Biochemist: The target is acylphosphatase from Syntrophobacter fumaroxidans.

Target sequence: MDKRRAHVWISGRVHGVAFRAYTQEAAYHLGIGGWVRNLPDGRVEAVFEGDADKVARMVEWCRKGSPMSRVTEVEVREEDFRGEFVRFEITFGRWGA

Starting minibinder sequence: MSEHERKHHQLLDLVDQINDVLDRQYAGEYTPASIAEFFDLVRQYIAKAAELAGDPEIVALAKEFLRRALEEFEKIRRANQ

Computed backbone of the complex, before any changes:
């Protein structure tokens, strides 16, 4: 079974619209590990790690976003799978996951 | 939108508000006002989750969220002692 790690940056109206909370719920249902956080520049940053098909679905979810969001861009960087996450968490502060 | 869905969205909105207070506290806004705001939102979250207590998945998610939110608050509190 192929594993994947995607590092994403999400632009648009994505702060103050519960984007992180909906991301965490979607990741929970898909069995995705990783993290999500708000950036000071107004973007949302996340890492998704898990089965490749589930990570692909998670990235596609980000293009739609939370109900009140308006996603204008999702930048995706592929990274080597590391198997380091047991769950999906919202992270805080200047140092991410 | 069903009543269940509406309450679920309200629950996720509260998650976002609690996380926003934690973001502000990590950025340096650790004050009596932000502490009061955090716990007021936690009380609202608990009340809203109780309205959805018939959904075992929501109950499990709410317990885990509260555990993590309080854990993060404790980290902030310790960093400000």
């Amino acid at each position: 079974m192929d594993k994947r790690r995607a590092h994403v940056w999400i632009s648009g109206r994505v702060h103050g619209v519960a984007f992180r909370a909906y991301t965490q719920e979607a990741a929970y249902h898909l069995g995705i590990g990783g993290w999500v956080r708000n950036l000071p520049d107004g973007r949302v940053e996340a890492v998704f790690e898990g089965d490749a098909d589930k990570v692909a679905r998670m990235v596609e979810w980000c293009r739609k976003g939370s109900p009140m969001s308006r996603v204008t861009e999702v930048e995706v960087r592929e990274e080597d799978f590391r198997g380091e996450f047991v769950r999906f968490e919202i992270t805080f502060g200047r140092w991410g996951a | 939108m069903s009543e269940h869905e509406r309450k679920h969205h309200q629950l996720l909105d509260l998650v976002d508000q609690i996380n926003d207070v934690l973001d502000r506290q990590y950025a340096g806004e650790y004050t009596p006002a932000s502490i009061a705001e955090f716990f007021d939102l936690v009380r609202q979250y608990i009340a809203k989750a109780a309205e959805l207590a018939g959904d075992p998945e929501i109950v499990a998610l709410a317990k885990e969220f509260l555990r993590r939110a309080l854990e993060e608050f404790e980290k902030i509190r310790r960093a400000n002692q």

Structural biologist: All structures and binding changes here are computational predictions, not measurements.

Biochemist: What does L61R, in the binder's helix 3, do?

Structural biologist: It is expected to enhance affinity, and this variant becomes the current lead. The leucine rests against target Y28. Arginine keeps that contact and adds a salt bridge to target E25, while binder E57 gains a hydrogen bond to target Y28. Arginine probably suits the spot because its long stem can lie against a ring while its charged tip reaches an acid.

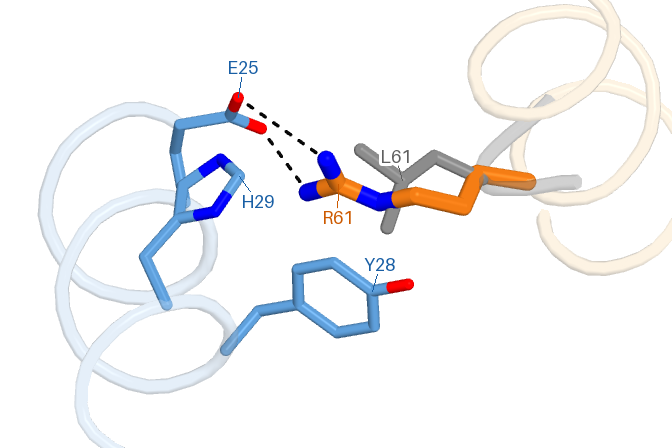
L61R beside target E25, Y28 and H29, with the old side chain gray, the new one orange and target residues blue. In every panel, a dashed line is a polar contact in that particular model; the text counts only contacts that most of the models share.

Biochemist: How about L12I, in helix 1?

Structural biologist: Predicted affinity decreases. Isoleucine still meets target A21 and Y22, and also reaches E25. However, binder D16 loses its salt bridge to target R20, and binder E57 lets go of target Y28. Branching close to the backbone may change how the helix sits, so leucine stays.

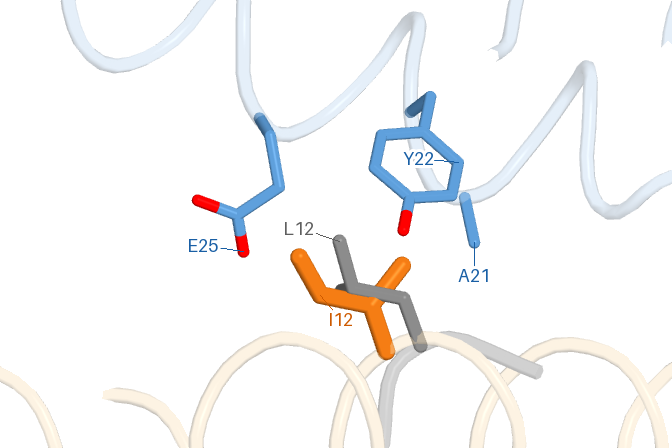
L12I with target A21, Y22 and E25.

Biochemist: And E64I, in helix 3?

Structural biologist: Predicted affinity is essentially unchanged, and the substitution is not kept. The glutamate has no consistent partner, and isoleucine only grazes target R87. Binder D23 gains contacts with target N38 and W95, but binder R68 comes near the similarly charged target R87, so these effects may cancel.

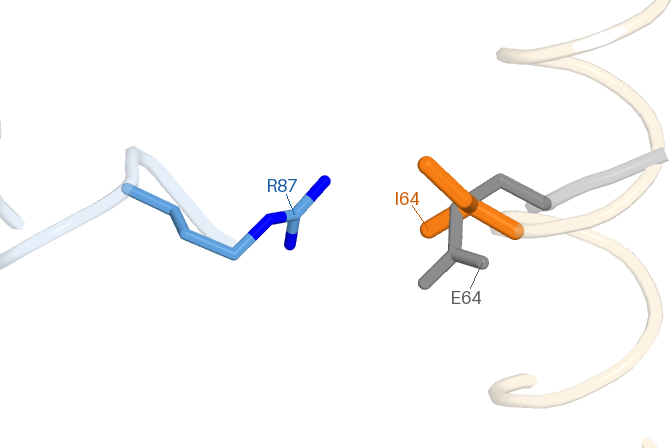
E64I near target R87.

Biochemist: What happens with L22I, in helix 1?

Structural biologist: It slightly outperforms the current lead in silico and is carried forward with L61R. Both isomers lie against target F92, offering a hydrophobic surface to its ring. The contacts are the same, so they do not explain the small gain.

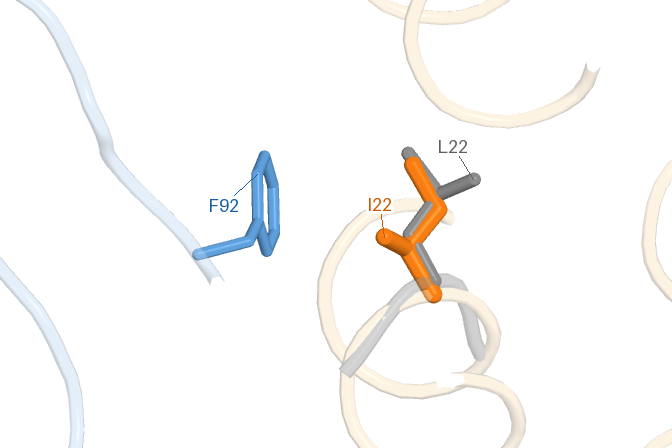
L22I beside target F92.

Biochemist: What about Y26Q+E57W, in helices 1 and 3 respectively?

Structural biologist: This variant is expected to be a much weaker binder. Binder Y26 nestles against target F92 and W95, whereas glutamine meets only G93. Tryptophan at binder position 57 spreads over target E25, Y28 and H29 but loses the glutamate's hydrogen bond to Y28. Losing either the aromatic packing or that bond could be costly, and the pair does not separate them.

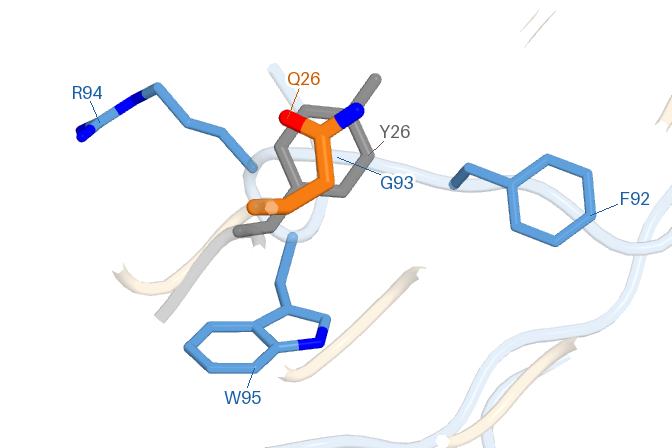
Y26Q with target F92, G93, R94 and W95.

Biochemist: How does E57L+R68Y, both in helix 3, fare?

Structural biologist: Predicted affinity decreases sharply. Leucine gives up binder E57's contacts with target Y28 and merely brushes target H29, although binder E64 takes over at Y28. The new tyrosine lies against target E89, I90 and F92 and bonds to the I90 backbone, but it cannot replace arginine's salt bridge to E89. Binder D16 also loses its hydrogen bond to target A18. Extra packing apparently fails to repay the lost polar contacts, though neither substitution can be blamed alone.

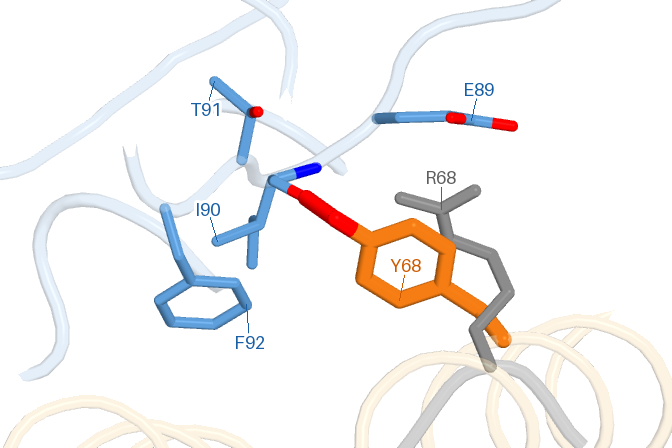
R68Y with target E89, I90, T91 and F92.

Biochemist: What does L12H do in helix 1?

Structural biologist: It gives a poorer predicted binder. In the current lead, L12 touches target A21, Y22 and E25, and histidine keeps only the first two. Binder H9, N19 and E57 each lose a contact as well. A flat, polar ring seems to fit this patch less well than leucine.

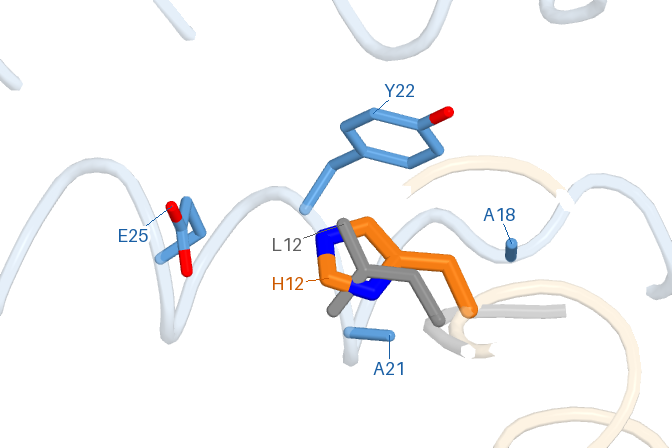
L12H among target A18, A21, Y22 and E25.

Biochemist: And D13L+D16S, further along that helix?

Structural biologist: The pair underperforms in silico. Binder position 13 stays at the fringe of the interface. Serine preserves D16's packing and backbone hydrogen bond with target A18 but loses the salt bridge to target R20, which binder D20 picks up. Meanwhile binder N19 parts from target I90, and binder E57 from target Y28. Those wider losses may matter, but they cannot be assigned to one substitution.

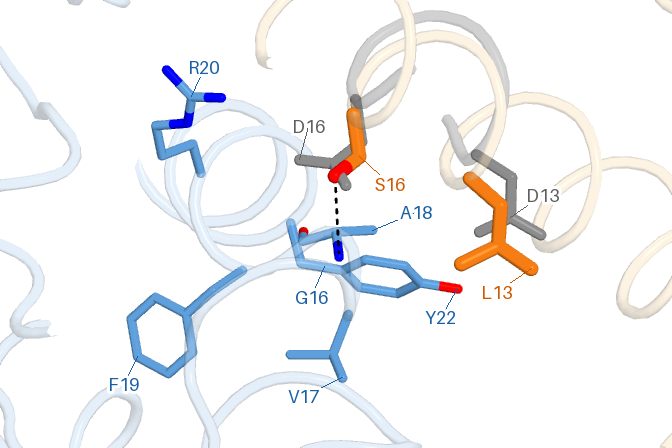
D13L+D16S near target V17, A18, R20 and Y22.

Biochemist: What about D13A+Y26I, also in helix 1?

Structural biologist: It comes out level in silico, so the current lead stands. Alanine just skims target A18. Isoleucine holds on to target F92 but not W95, which instead gains a backbone hydrogen bond with binder D23. This suggests that position 26 can do without a ring if it still covers target F92.

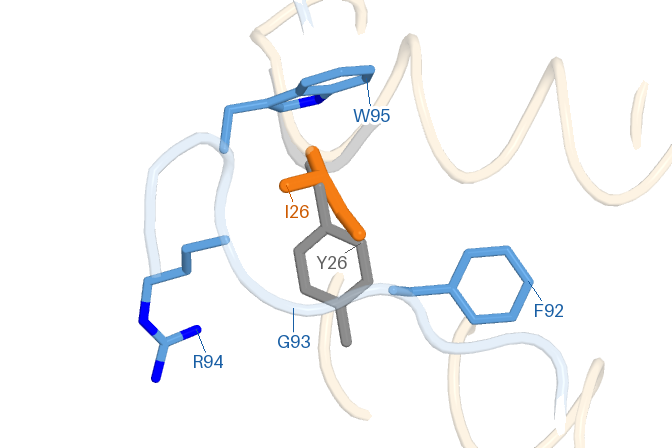
Y26I with target F92, G93, R94 and W95.

Biochemist: How does D23Y, in helix 1, compare?

Structural biologist: Predicted affinity holds steady, and aspartate is retained. Tyrosine trades a salt bridge to target R20 and packing with target F92 for contact with target A97. Binder D16 shifts its backbone hydrogen bond from target A18 to F19 and settles against R20. With binder D16 still pairing with that arginine, the charge at position 23 may be dispensable here.

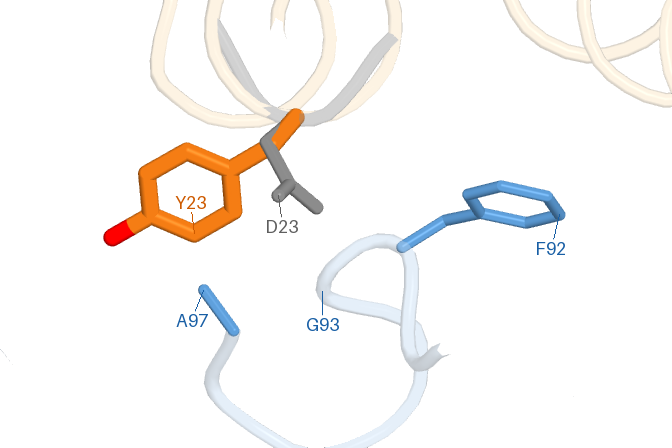
D23Y near target F92, G93 and A97, with the old binder laid onto the new pose.

Biochemist: What does L12I do now that the binder carries I22?

Structural biologist: It is again expected to reduce affinity. Both isomers touch target A21, Y22 and E25, and binder D20 even gains a salt bridge to target R20. The contacts do not account for the decline, but seeing it in two backgrounds suggests that leucine's shape matters.

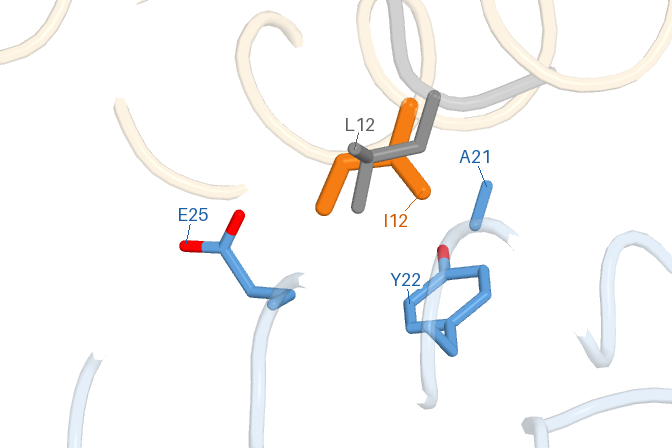
L12I beside target A21, Y22 and E25.

Biochemist: And H9L, in helix 1?

Structural biologist: There is no appreciable change in predicted affinity, so histidine stays. Leucine leans on target Y22 just as histidine does. Elsewhere, binder D23 gains a hydrogen bond to target N38, and binder L12 loses touch with target A21. Either side chain seems adequate for covering the tyrosine.

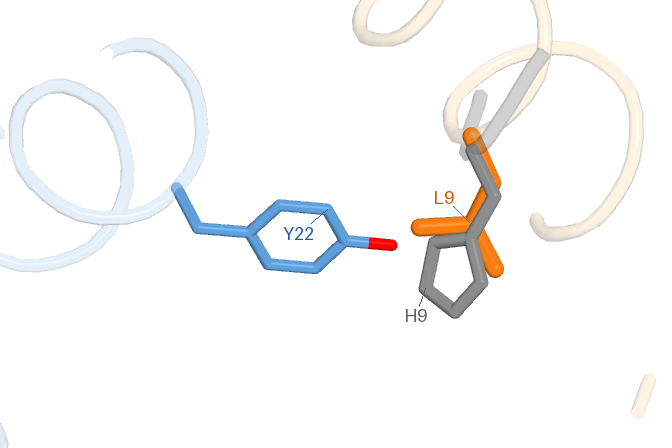
H9L beside target Y22.

Biochemist: What about its neighbor, with H8N?

Structural biologist: That variant is expected to be a weaker binder. Histidine sits against target E25, while asparagine hydrogen-bonds to it, and binder D23 gains a salt bridge to target R94. These contacts offer no clear explanation, although an exposed hydrogen bond often adds little because water competes for it.

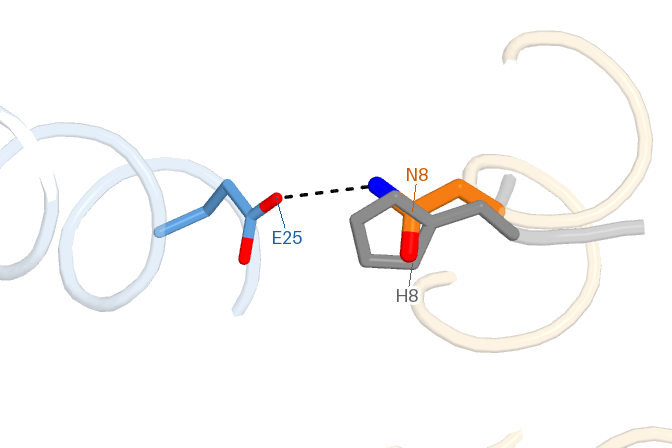
H8N beside target E25.

Biochemist: How does D13F+D16G, in helix 1, turn out?

Structural biologist: Predicted affinity increases, and both substitutions join the current lead. Phenylalanine makes only glancing contact with target A18. Glycine gives up D16's hydrogen bond to target A18 and its salt bridge to target R20, lightly touching A18 and A21 instead. Binder D20 now pairs with target R20, and binder D23 bonds to target N38. Removing two acids from a crowded acidic stretch may let the others engage better, but neither substitution can be credited separately.

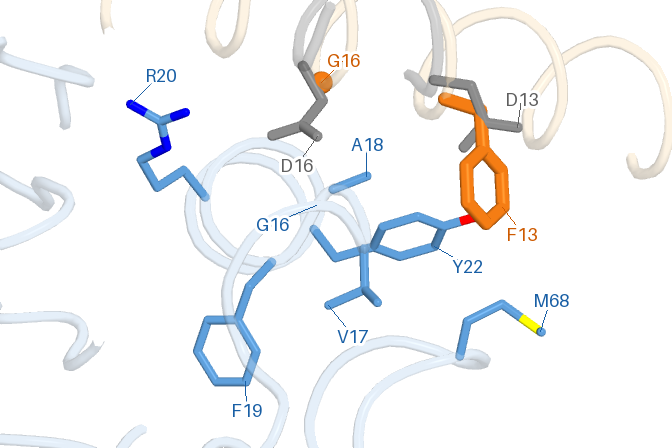
D13F+D16G near target residues including A18, F19, R20 and Y22.

Biochemist: What does H8R do on that background?

Structural biologist: It matches the current lead in silico and is not adopted. Histidine now hardly reaches target E25, whereas arginine forms a salt bridge with it. Binder L12 regains target A21, but binder N19 loses target I90. Since binder R61 already pairs with target E25, a second positive charge may have little to add.

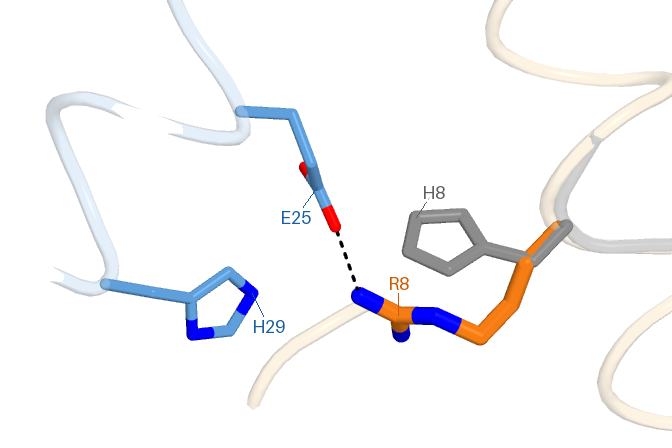
H8R with target E25 and H29.

Biochemist: And R61W, in helix 3?

Structural biologist: It underperforms in silico by a wide margin. Tryptophan covers target Q24, E25 and Y28, but the salt bridge to E25 disappears. Binder E57 also loses its hydrogen bond to target Y28, and binder Y26 its contact with target W95. Bulk appears to be a poor replacement for charge here.

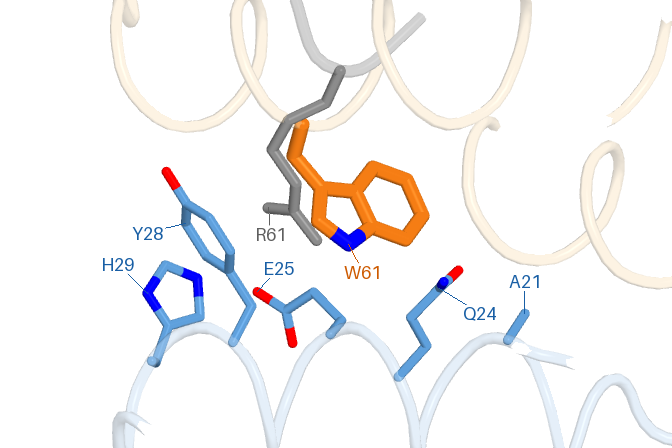
R61W among target A21, Q24, E25, Y28 and H29.

Biochemist: How about R61Y?

Structural biologist: Tyrosine also makes a poorer predicted binder. It only brushes target A21 and Q24, losing both the bridge to E25 and the packing against Y28. Binder E57 and Y26 suffer the same losses as with tryptophan. Leucine, tryptophan and tyrosine all trail arginine, which supports the inference that the charge pair matters.

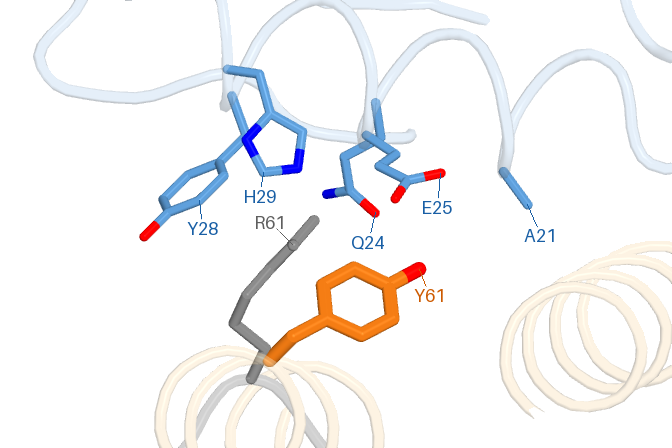
R61Y among target A21, Q24, E25, Y28 and H29.

Biochemist: What does D23Y do with F13 and G16 in the binder?

Structural biologist: Here it is expected to reduce affinity greatly. The aspartate makes a salt bridge to target R20 and a hydrogen bond to target N38. Tyrosine loses both, though it rests on target N38 and W95 and bonds to the backbone of target L39. The same substitution is neutral when binder D16 is present, so a plausible reading is that target R20 can spare one acidic partner but not both.

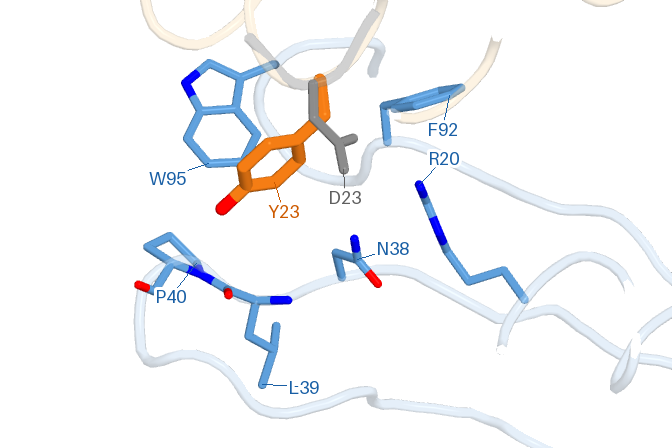
D23Y with target R20, N38, L39, P40, F92 and W95.

Biochemist: And D20E, in helix 1?

Structural biologist: Predicted affinity stays about the same, so aspartate remains. The longer glutamate keeps the salt bridge to target R20 and adds hydrogen bonds to target N38 and the backbone of target G16. The cost of ordering a more flexible side chain may offset those additions.

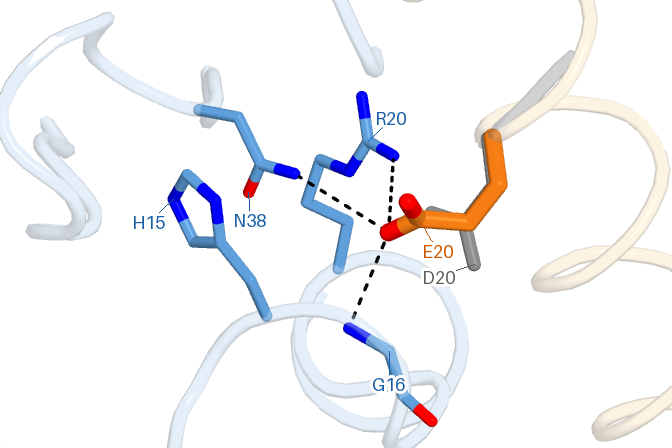
D20E with target H15, G16, R20 and N38.

Biochemist: Which design comes out best overall?

Structural biologist: The one carrying D13F+D16G+L22I+L61R. It is expected to be a far stronger binder than the starting design, and its interface is predicted with confidence.

Final sequence: MSEHERKHHQLLFLVGQINDVIDRQYAGEYTPASIAEFFDLVRQYIAKAAELAGDPEIVARAKEFLRRALEEFEKIRRANQ

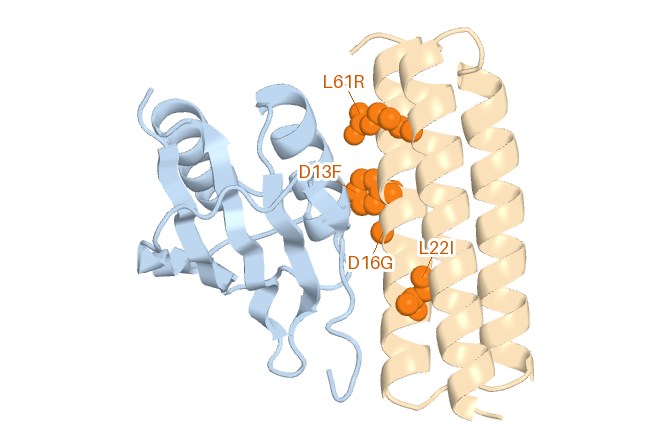
The whole final complex, with the target pale blue, the binder pale orange and the side chains that differ from the start as orange spheres.

Biochemist: So what does this target want from a binder?

Structural biologist: The predictions favor matched charges alongside well-fitted hydrophobic contacts. On binder helix 3, the clearest preference is arginine at 61, pairing with target E25 and lying against Y28. Binder E57 bonds to target Y28, and binder R68 pairs with target E89, though the evidence for keeping those two comes only from double substitutions.

On helix 1, the predictions favor leucine at 12 against target Y22 and E25, and acids at 20 and 23 facing target R20, with either acid serving at 20. Phenylalanine at 13 and glycine at 16 are favored as a pair. Target F92 is surrounded by binder N19, I22, Y26 and E72, with a slight preference for isoleucine at 22 and apparently a need for something hydrophobic at 26. Binder position 9 accepts histidine or leucine, and position 8 histidine or arginine.

The predictions argue against tryptophan or tyrosine at binder position 61, isoleucine or histidine at 12, asparagine at 8, and tyrosine at 23 once the acids at 13 and 16 are gone. Extra contacts alone do not reliably raise predicted affinity, especially when a large ring gains them at the expense of a salt bridge.